# A nanobody against a NIPSNAP domain protein

The target, a NIPSNAP domain-containing protein from a Saprospiraceae bacterium: MYIARDTFHIQFGAFKNVLPGLRAAISQNLFPAAGTKILTDFTGESYRIIIEMQFNTLAEYENMLVNGMKDPAWQAWYEGFKPHVKSSNRELLKLIEM

The starting nanobody: QVQLQESGGGLVQAGGSLRLSCAASGNSISRWVVGWYRQAPGKEREFVAGILEDYLMYADSVKGRFTISRDNAKNTVYLQMNSLKPEDTAVYYCAAFDTRGGLSYWGQGTQVTVSS

Predicted structure:
């Protein structure tokens, strides 16, 4: 099990612009990966949106990267999201079963 | 099943305006992702503008010049195109996506030609 964590650093004052779009994206299942979670700072840096997605295999993750960006519905959503993003980073983590 | 019909394309001088309409029949698209895409000769289809409920989406190349809107009573989505440039010349397609059902519907396209 793998966790892809995308951390987006949102432009100052832009949370009100991105949150409605994120709610809409989730409601329309635009993040089809299992266990998708959207997080923000409770404390810490501020102005972060963190999207975590789960994948059973690395092949599933690669398929999401390659084919997900070609999905017209996802592309439409992303074009509304990206202008509010100052920078981003991505981590691929392996889930340790406890 | 949904059918989409675009209208409002044509020939216009650079700096001019056009308004495209995408009328849907067969089912309401008010809760779907609805978008405009365009394809110029020899190029891949590219996203232009979209609407999802109250969330509006624009490609960088059209931001500030194009405005998408929706009239749910008429089951219609509009694209107001202002300050048109020759680079905006393309066939414009309306698409609606029922992403929960994995279904996509595309119109036939309408030609927009912007002369210099």
């Amino acid at each position: 099990m793998y966790i892809a964590r995308d951390t987006f650093h949102i432009q100052f004052g832009a949370f009100k612009n991105v949150l409605p779009g994120l709610r809409a994206a989730i409601s329309q299942n635009l993040f089809p990966a299992a266990g998708t979670k959207i997080l923000t700072d409770f404390t810490g840096e501020s102005y972060r949106i963190i999207i975590e997605m789960q994948f059973n295999t690395l092949a599933e993750y690669e398929n999401m990267l390659v084919n997900g960006m070609k999905d017209p519905a996802w592309q439409a959503w992303y074009e509304g999201f990206k202008p509010h993003v100052k920078s981003s980073n991505r981590e691929l983590l392996k889930l340790i079963e406890m | 099943q949904v059918q989409l019909q675009e209208s409002g394309g044509g020939l216009v001088q650079a700096g001019g305006s056009l308004r495209l309409s995408c009328a849907a029949s067969g089912n309401s698209i008010s809760r779907w992702v609805v978008g405009w895409y365009r394809q110029a000769p020899g190029k891949e289809r590219e996203f232009v503008a979209g609407i999802l409920e109250d969330y509006l989406m624009y490609a960088d190349s059209v931001k500030g010049r194009f405005t998408i809107s929706r009239d749910n009573a008429k089951n219609t989505v509009y694209l107001q195109m202002n300050s048109l440039k020759p680079e905006d010349t393309a066939v414009y397609y309306c698409a609606a996506f029922d992403t929960r059902g994995g279904l996509s519907y595309w119109g036939q396209g309408t030609q927009v030609t912007v002369s210099s």

The site is largely helical, spanning target Pro20 to Asn29 and Asp71 to Pro83. Changes are always in the binder, and the partners they contact belong to the target. Numbering runs sequentially along each chain, without an antibody scheme.

Every structure and binding verdict here comes from computation, not measurement. Each mutant is built on and compared with the baseline, the best design so far.

## CDR2 and CDR3 against the helices

What does L52A+Y55H do in CDR2?

Result: It is predicted to diminish binding. Leu52 rests against target Ala24 and Gln28, while Tyr55 covers Gly21, Trp77 and Gly80 and hydrogen-bonds to the backbone of Gly80 and Phe81. Both replacements are smaller and may leave gaps, but the mutant cannot be placed reliably.

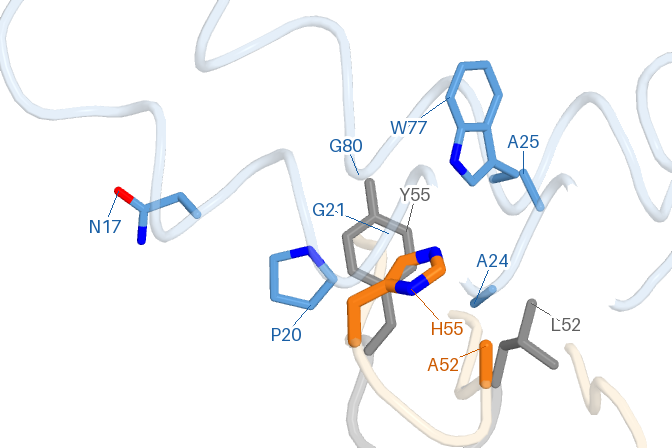
L52A+Y55H overlaid on the earlier pose near target Gly21, Ala24 and Trp77, with old side chains gray, new ones orange and target residues blue. In every panel, a dashed line is a polar contact in that particular model; the discussion ignores those that don't recur across predictions.

How does Y55T+F97H fare?

Result: This pair, too, is expected to diminish binding. Threonine lacks the ring of Tyr55, and histidine is more polar than CDR3's Phe97, which lies against target Pro72 and Ala73. The pose is uncertain, and either change could be responsible.

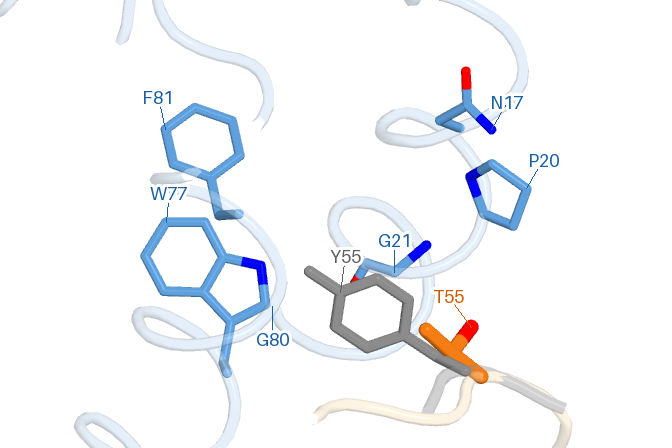
Y55T near target Gly21, Trp77 and Gly80.

What about R31H+F97I+T99E?

Result: The trio is predicted to diminish binding sharply. Binder Arg31 in CDR1 and Thr99 in CDR3 both hydrogen-bond to target Gln28, the former through backbone. Altering them while removing the Phe97 ring may disturb two patches at once, though no dependable pose emerges.

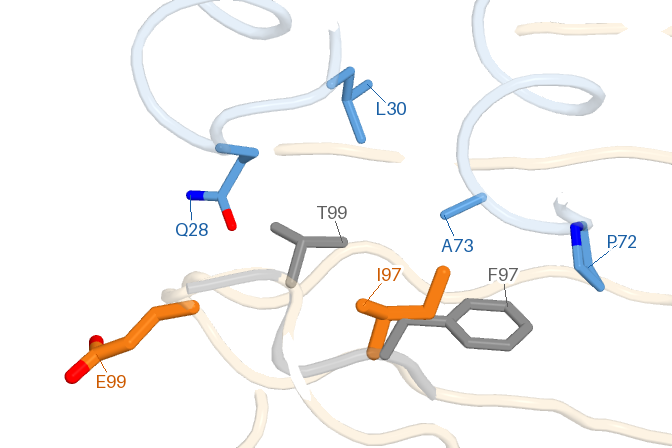
F97I+T99E overlaid on the earlier pose beside target Gln28, Leu30, Pro72 and Ala73.

What follows from F97A+R100V in CDR3?

Result: Predicted binding diminishes. Arg100 only grazes target Ser27 and Gln28, so stripping the ring from Pro72 and Ala73 seems the likelier cause. Neither change is isolated, however, and the placement is unreliable.

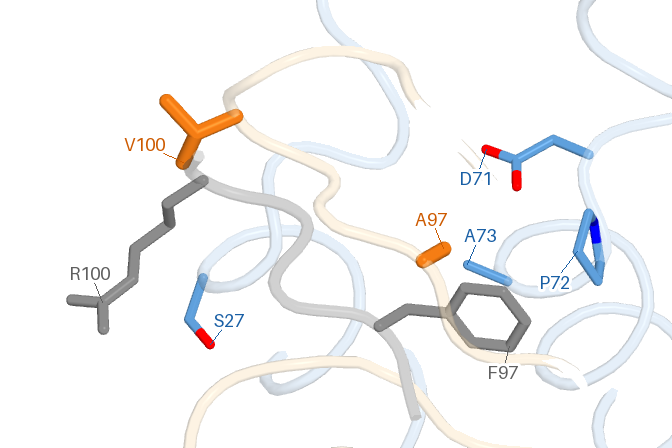
F97A+R100V near target Ser27, Pro72 and Ala73.

What does Y55W do alone?

Result: It is predicted to boost binding and becomes the baseline. Tryptophan gives up the tyrosine's hydrogen bonds but keeps target Gly21, Trp77 and Gly80 and also presses against Phe81. Glycines leave room on a helix surface, which the broader ring probably fills better.

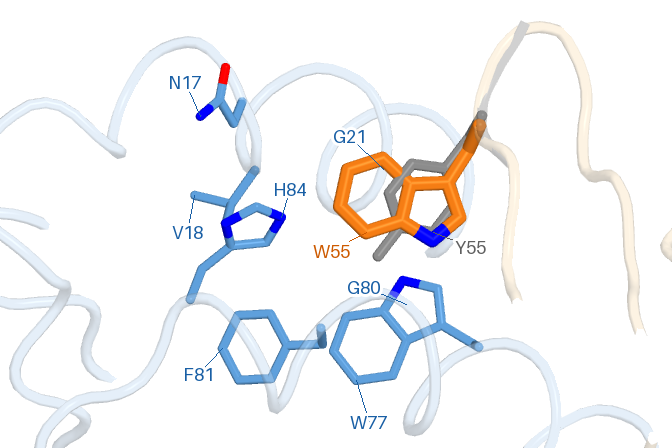
Y55W among target Gly21, Trp77, Gly80 and Phe81.

And F97D alone?

Result: Modelled binding diminishes greatly, and no trustworthy pose remains. Aspartate replaces a hydrophobic ring with a charge beside nonpolar target Pro72 and Ala73. The target's acidic Asp71 may repel it as well.

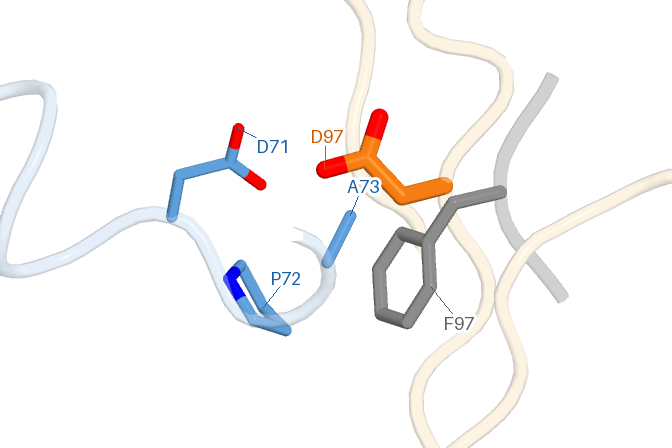
F97D beside target Asp71, Pro72 and Ala73.

## CDR3 and the surrounding contacts

How does D98E+T99G compare?

Result: The pair is predicted to boost binding, and both changes carry forward. Position 98 has no stable partner either way. Gly99 gives up threonine's hydrogen bond to the backbone of target Gln28 and only brushes Leu30, Asp71 and Ala73.

Elsewhere, binder Glu53 gains hydrogen bonds to Ser27 and Gln28, while binder Arg31 and Tyr37 lose theirs. Glycine may let the loop settle differently, but the two changes cannot be separated.

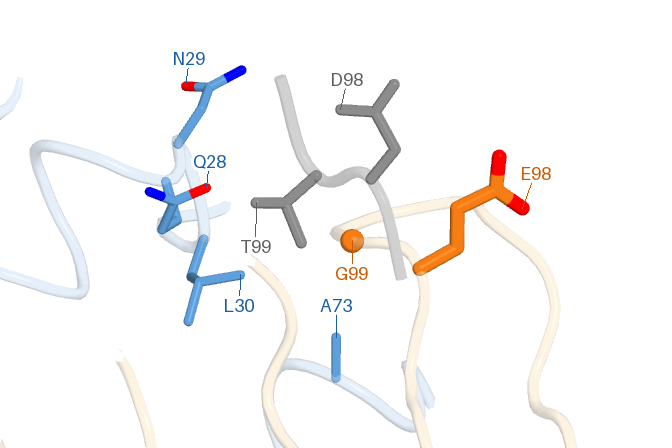
D98E+T99G near target Gln28, Leu30 and Ala73.

What happens with V33I+M57L+F97L?

Result: These hydrophobic swaps are expected to diminish binding. CDR1 position 33 trades target Ala76 for Ala73, CDR2 position 57 stays on Gly80, and Leu97 keeps Pro72 and Ala73 but misses Ala76. Binder Arg100 also loses target Leu30 and Phe31. Shape apparently matters beyond hydrophobicity.

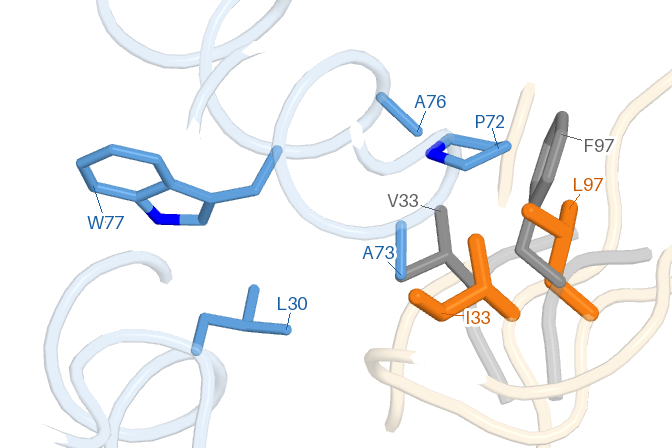
V33I+F97L near target Pro72, Ala73 and Ala76.

What is the effect of V33L+G101K+S104E?

Result: A boost in predicted binding makes this the baseline. The pose shifts, and Leu33 meets target Gln28 instead of Ala76. In the framework, binder Tyr37 regains its hydrogen bond to the backbone of Pro72 and Phe47 gains Ala76, while Glu53 loses its hydrogen bonds.

In CDR3, Lys101 gives up glycine's backbone bond to target Asp71, and Glu104 puts a like charge near that aspartate. Neither looks helpful locally, so the new seating may explain the gain.

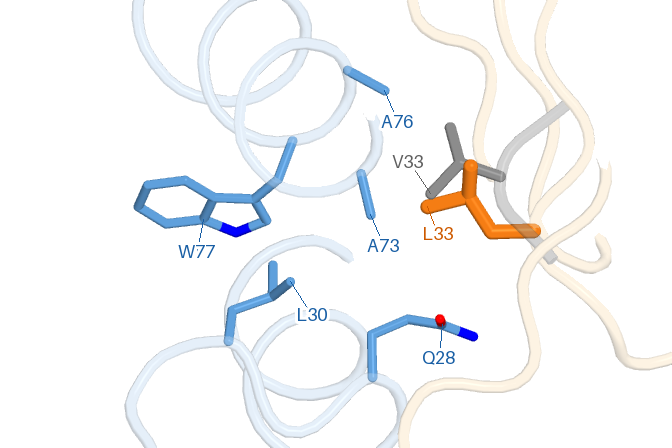
V33L near target Gln28, Ala73 and Ala76.

How does Y58K in CDR2 fare?

Result: Predicted binding is essentially unchanged, so the baseline stays. Both side chains merely skim target Glu79, and lysine forms no salt bridge despite its opposite charge.

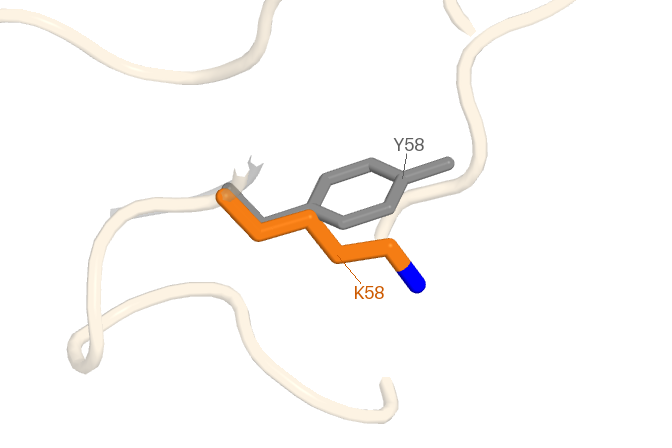
Y58K, with no target residue close enough to draw.

## Position 33 in CDR1

What does L33F do?

Result: It is predicted to diminish binding severely. The ring meets target Ala76 instead of Gln28, and the pose moves. Binder Arg31 and Glu53 recover hydrogen bonds, but Tyr37 loses Pro72 and Phe47 loses Ala76. The bulkier residue seems to unseat the framework.

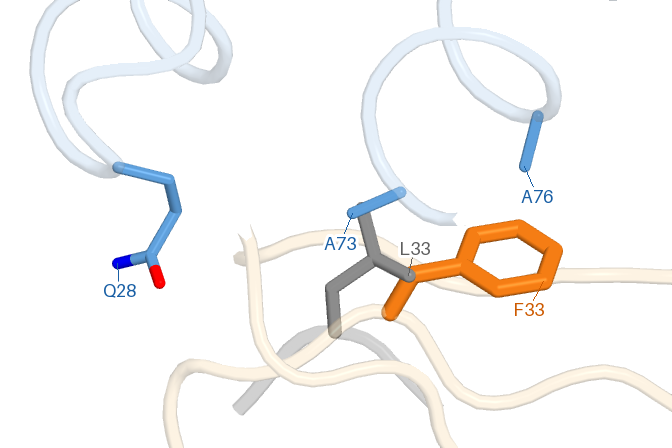
L33F near target Gln28, Ala73 and Ala76.

What about L33E+F97H?

Result: Expected binding diminishes steeply, with no credible pose. Nonpolar contacts with target Gln28, Pro72 and Ala73 now fall to charged or polar groups, which are probably costly to bury.

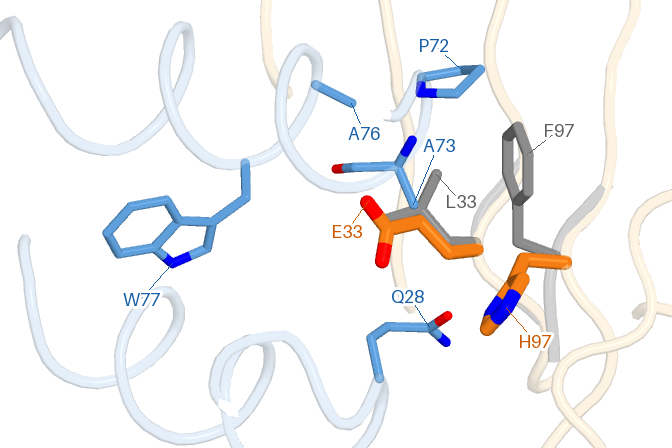
L33E+F97H overlaid on the earlier pose near target Gln28, Pro72 and Ala73.

And L33T?

Result: This also greatly diminishes predicted binding. The short threonine hardly reaches target Ala73 and Ala76, and the pose shifts, costing the same framework contacts as L33F. Since larger and smaller residues both do this, leucine's size and shape probably support the baseline's seating.

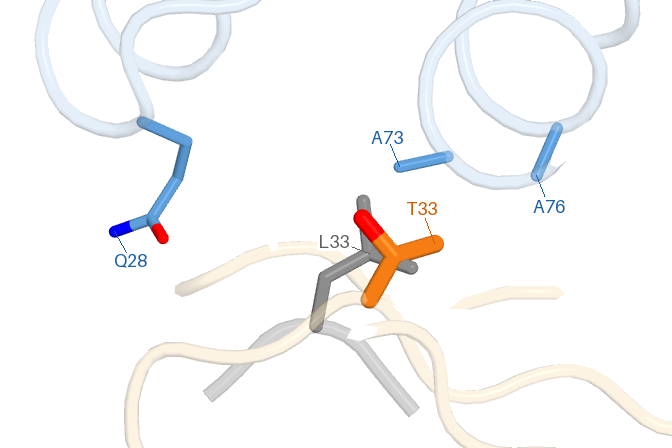
L33T near target Gln28, Ala73 and Ala76.

## The CDR3 and CDR2 side chains

What comes of F97Y?

Result: It is predicted to diminish binding. Tyrosine still lies against target Pro72 and Ala73, so the contacts do not explain the drop. Its hydroxyl may be awkward to accommodate.

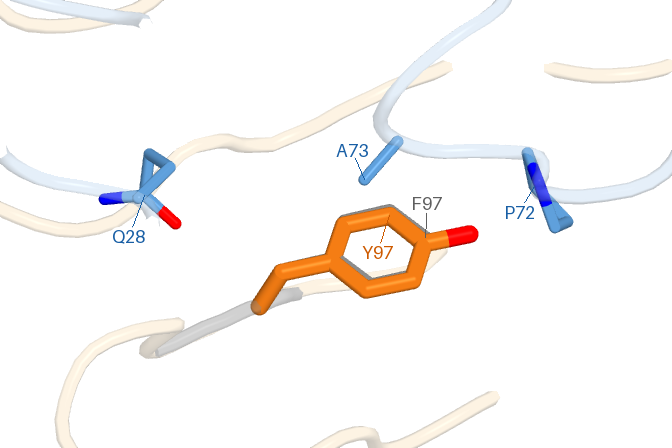
F97Y beside target Gln28, Pro72 and Ala73.

How does A59G+G99L+R100E compare?

Result: Computed binding diminishes. CDR2 position 59 stays marginal to target Glu79. Leu99 replaces glycine's backbone hydrogen bond to Gln28 with packing against Gln28 and Leu30, and position 100 moves from Ser27 to Gln28. Binder Leu33 loses Gln28 and Trp55 loses Pro20 and Ala24, so added CDR3 bulk may disturb distant packing.

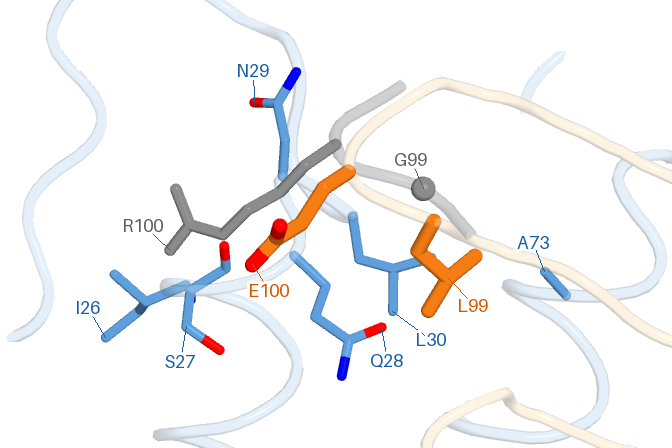
G99L+R100E near target Ser27, Gln28 and Leu30.

What does W55F+G99T do?

Result: Together they are expected to diminish binding. Phe55 keeps most of tryptophan's partners but misses target Pro20. Thr99 adds hydrogen bonds to Gln28, yet binder Leu33 loses that residue and binder Asp60 loses its salt bridge to Lys82. The extra bonds apparently do not compensate.

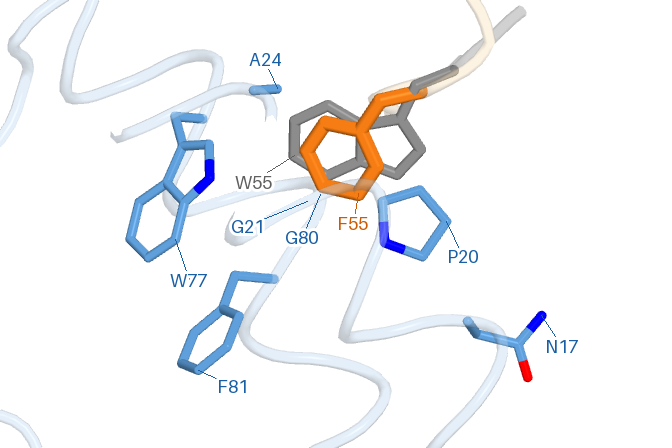
W55F among target Pro20, Gly21, Ala24, Trp77 and Gly80.

What happens with M57N?

Result: The change is predicted to diminish binding drastically. Methionine covers target Ala76 and Gly80, whereas asparagine hydrogen-bonds to the Gly80 backbone and leaves Ala76. The pose shifts, with binder Tyr37 losing Pro72. A short polar group seems a poor substitute for methionine's nonpolar reach.

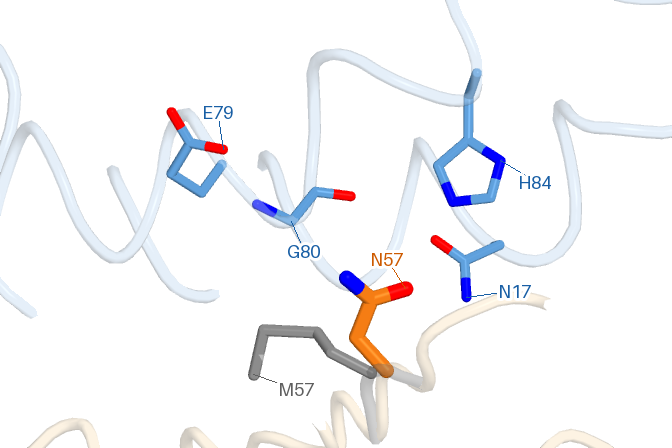
M57N near target Glu79 and Gly80, with the old binder overlaid on the new pose.

## The whole interface

The best design carries V33L+Y55W+D98E+T99G+G101K+S104E. It is predicted to boost binding greatly over the start, with a confidently modelled interface.

Its sequence: QVQLQESGGGLVQAGGSLRLSCAASGNSISRWLVGWYRQAPGKEREFVAGILEDWLMYADSVKGRFTISRDNAKNTVYLQMNSLKPEDTAVYYCAAFEGRKGLEYWGQGTQVTVSS

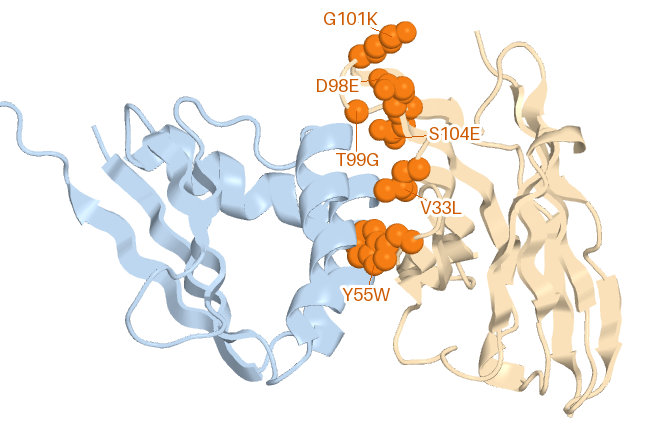
The final complex, with the target pale blue, the binder pale orange and changed side chains as orange spheres.

The predictions favor well-fitted nonpolar side chains against this target's helices. Binder position 55 suits tryptophan, spread across target Pro20, Gly21, Ala24, Trp77 and Gly80. Position 97 suits phenylalanine against Pro72 and Ala73, position 33 leucine against Gln28, and position 57 methionine over Ala76 and Gly80.

Binder Tyr37 and Trp106 hold target Pro72 and Phe47 covers Ala76 and Glu79, although none of these framework residues is varied. Glycine is favored at 99, on evidence from combined changes only.

The predictions argue against smaller side chains at 55, charge or added polarity at 97, a bulky ring or short polar residue at 33, and asparagine at 57. They also discourage gaining hydrogen bonds at the expense of the framework's hold on the target.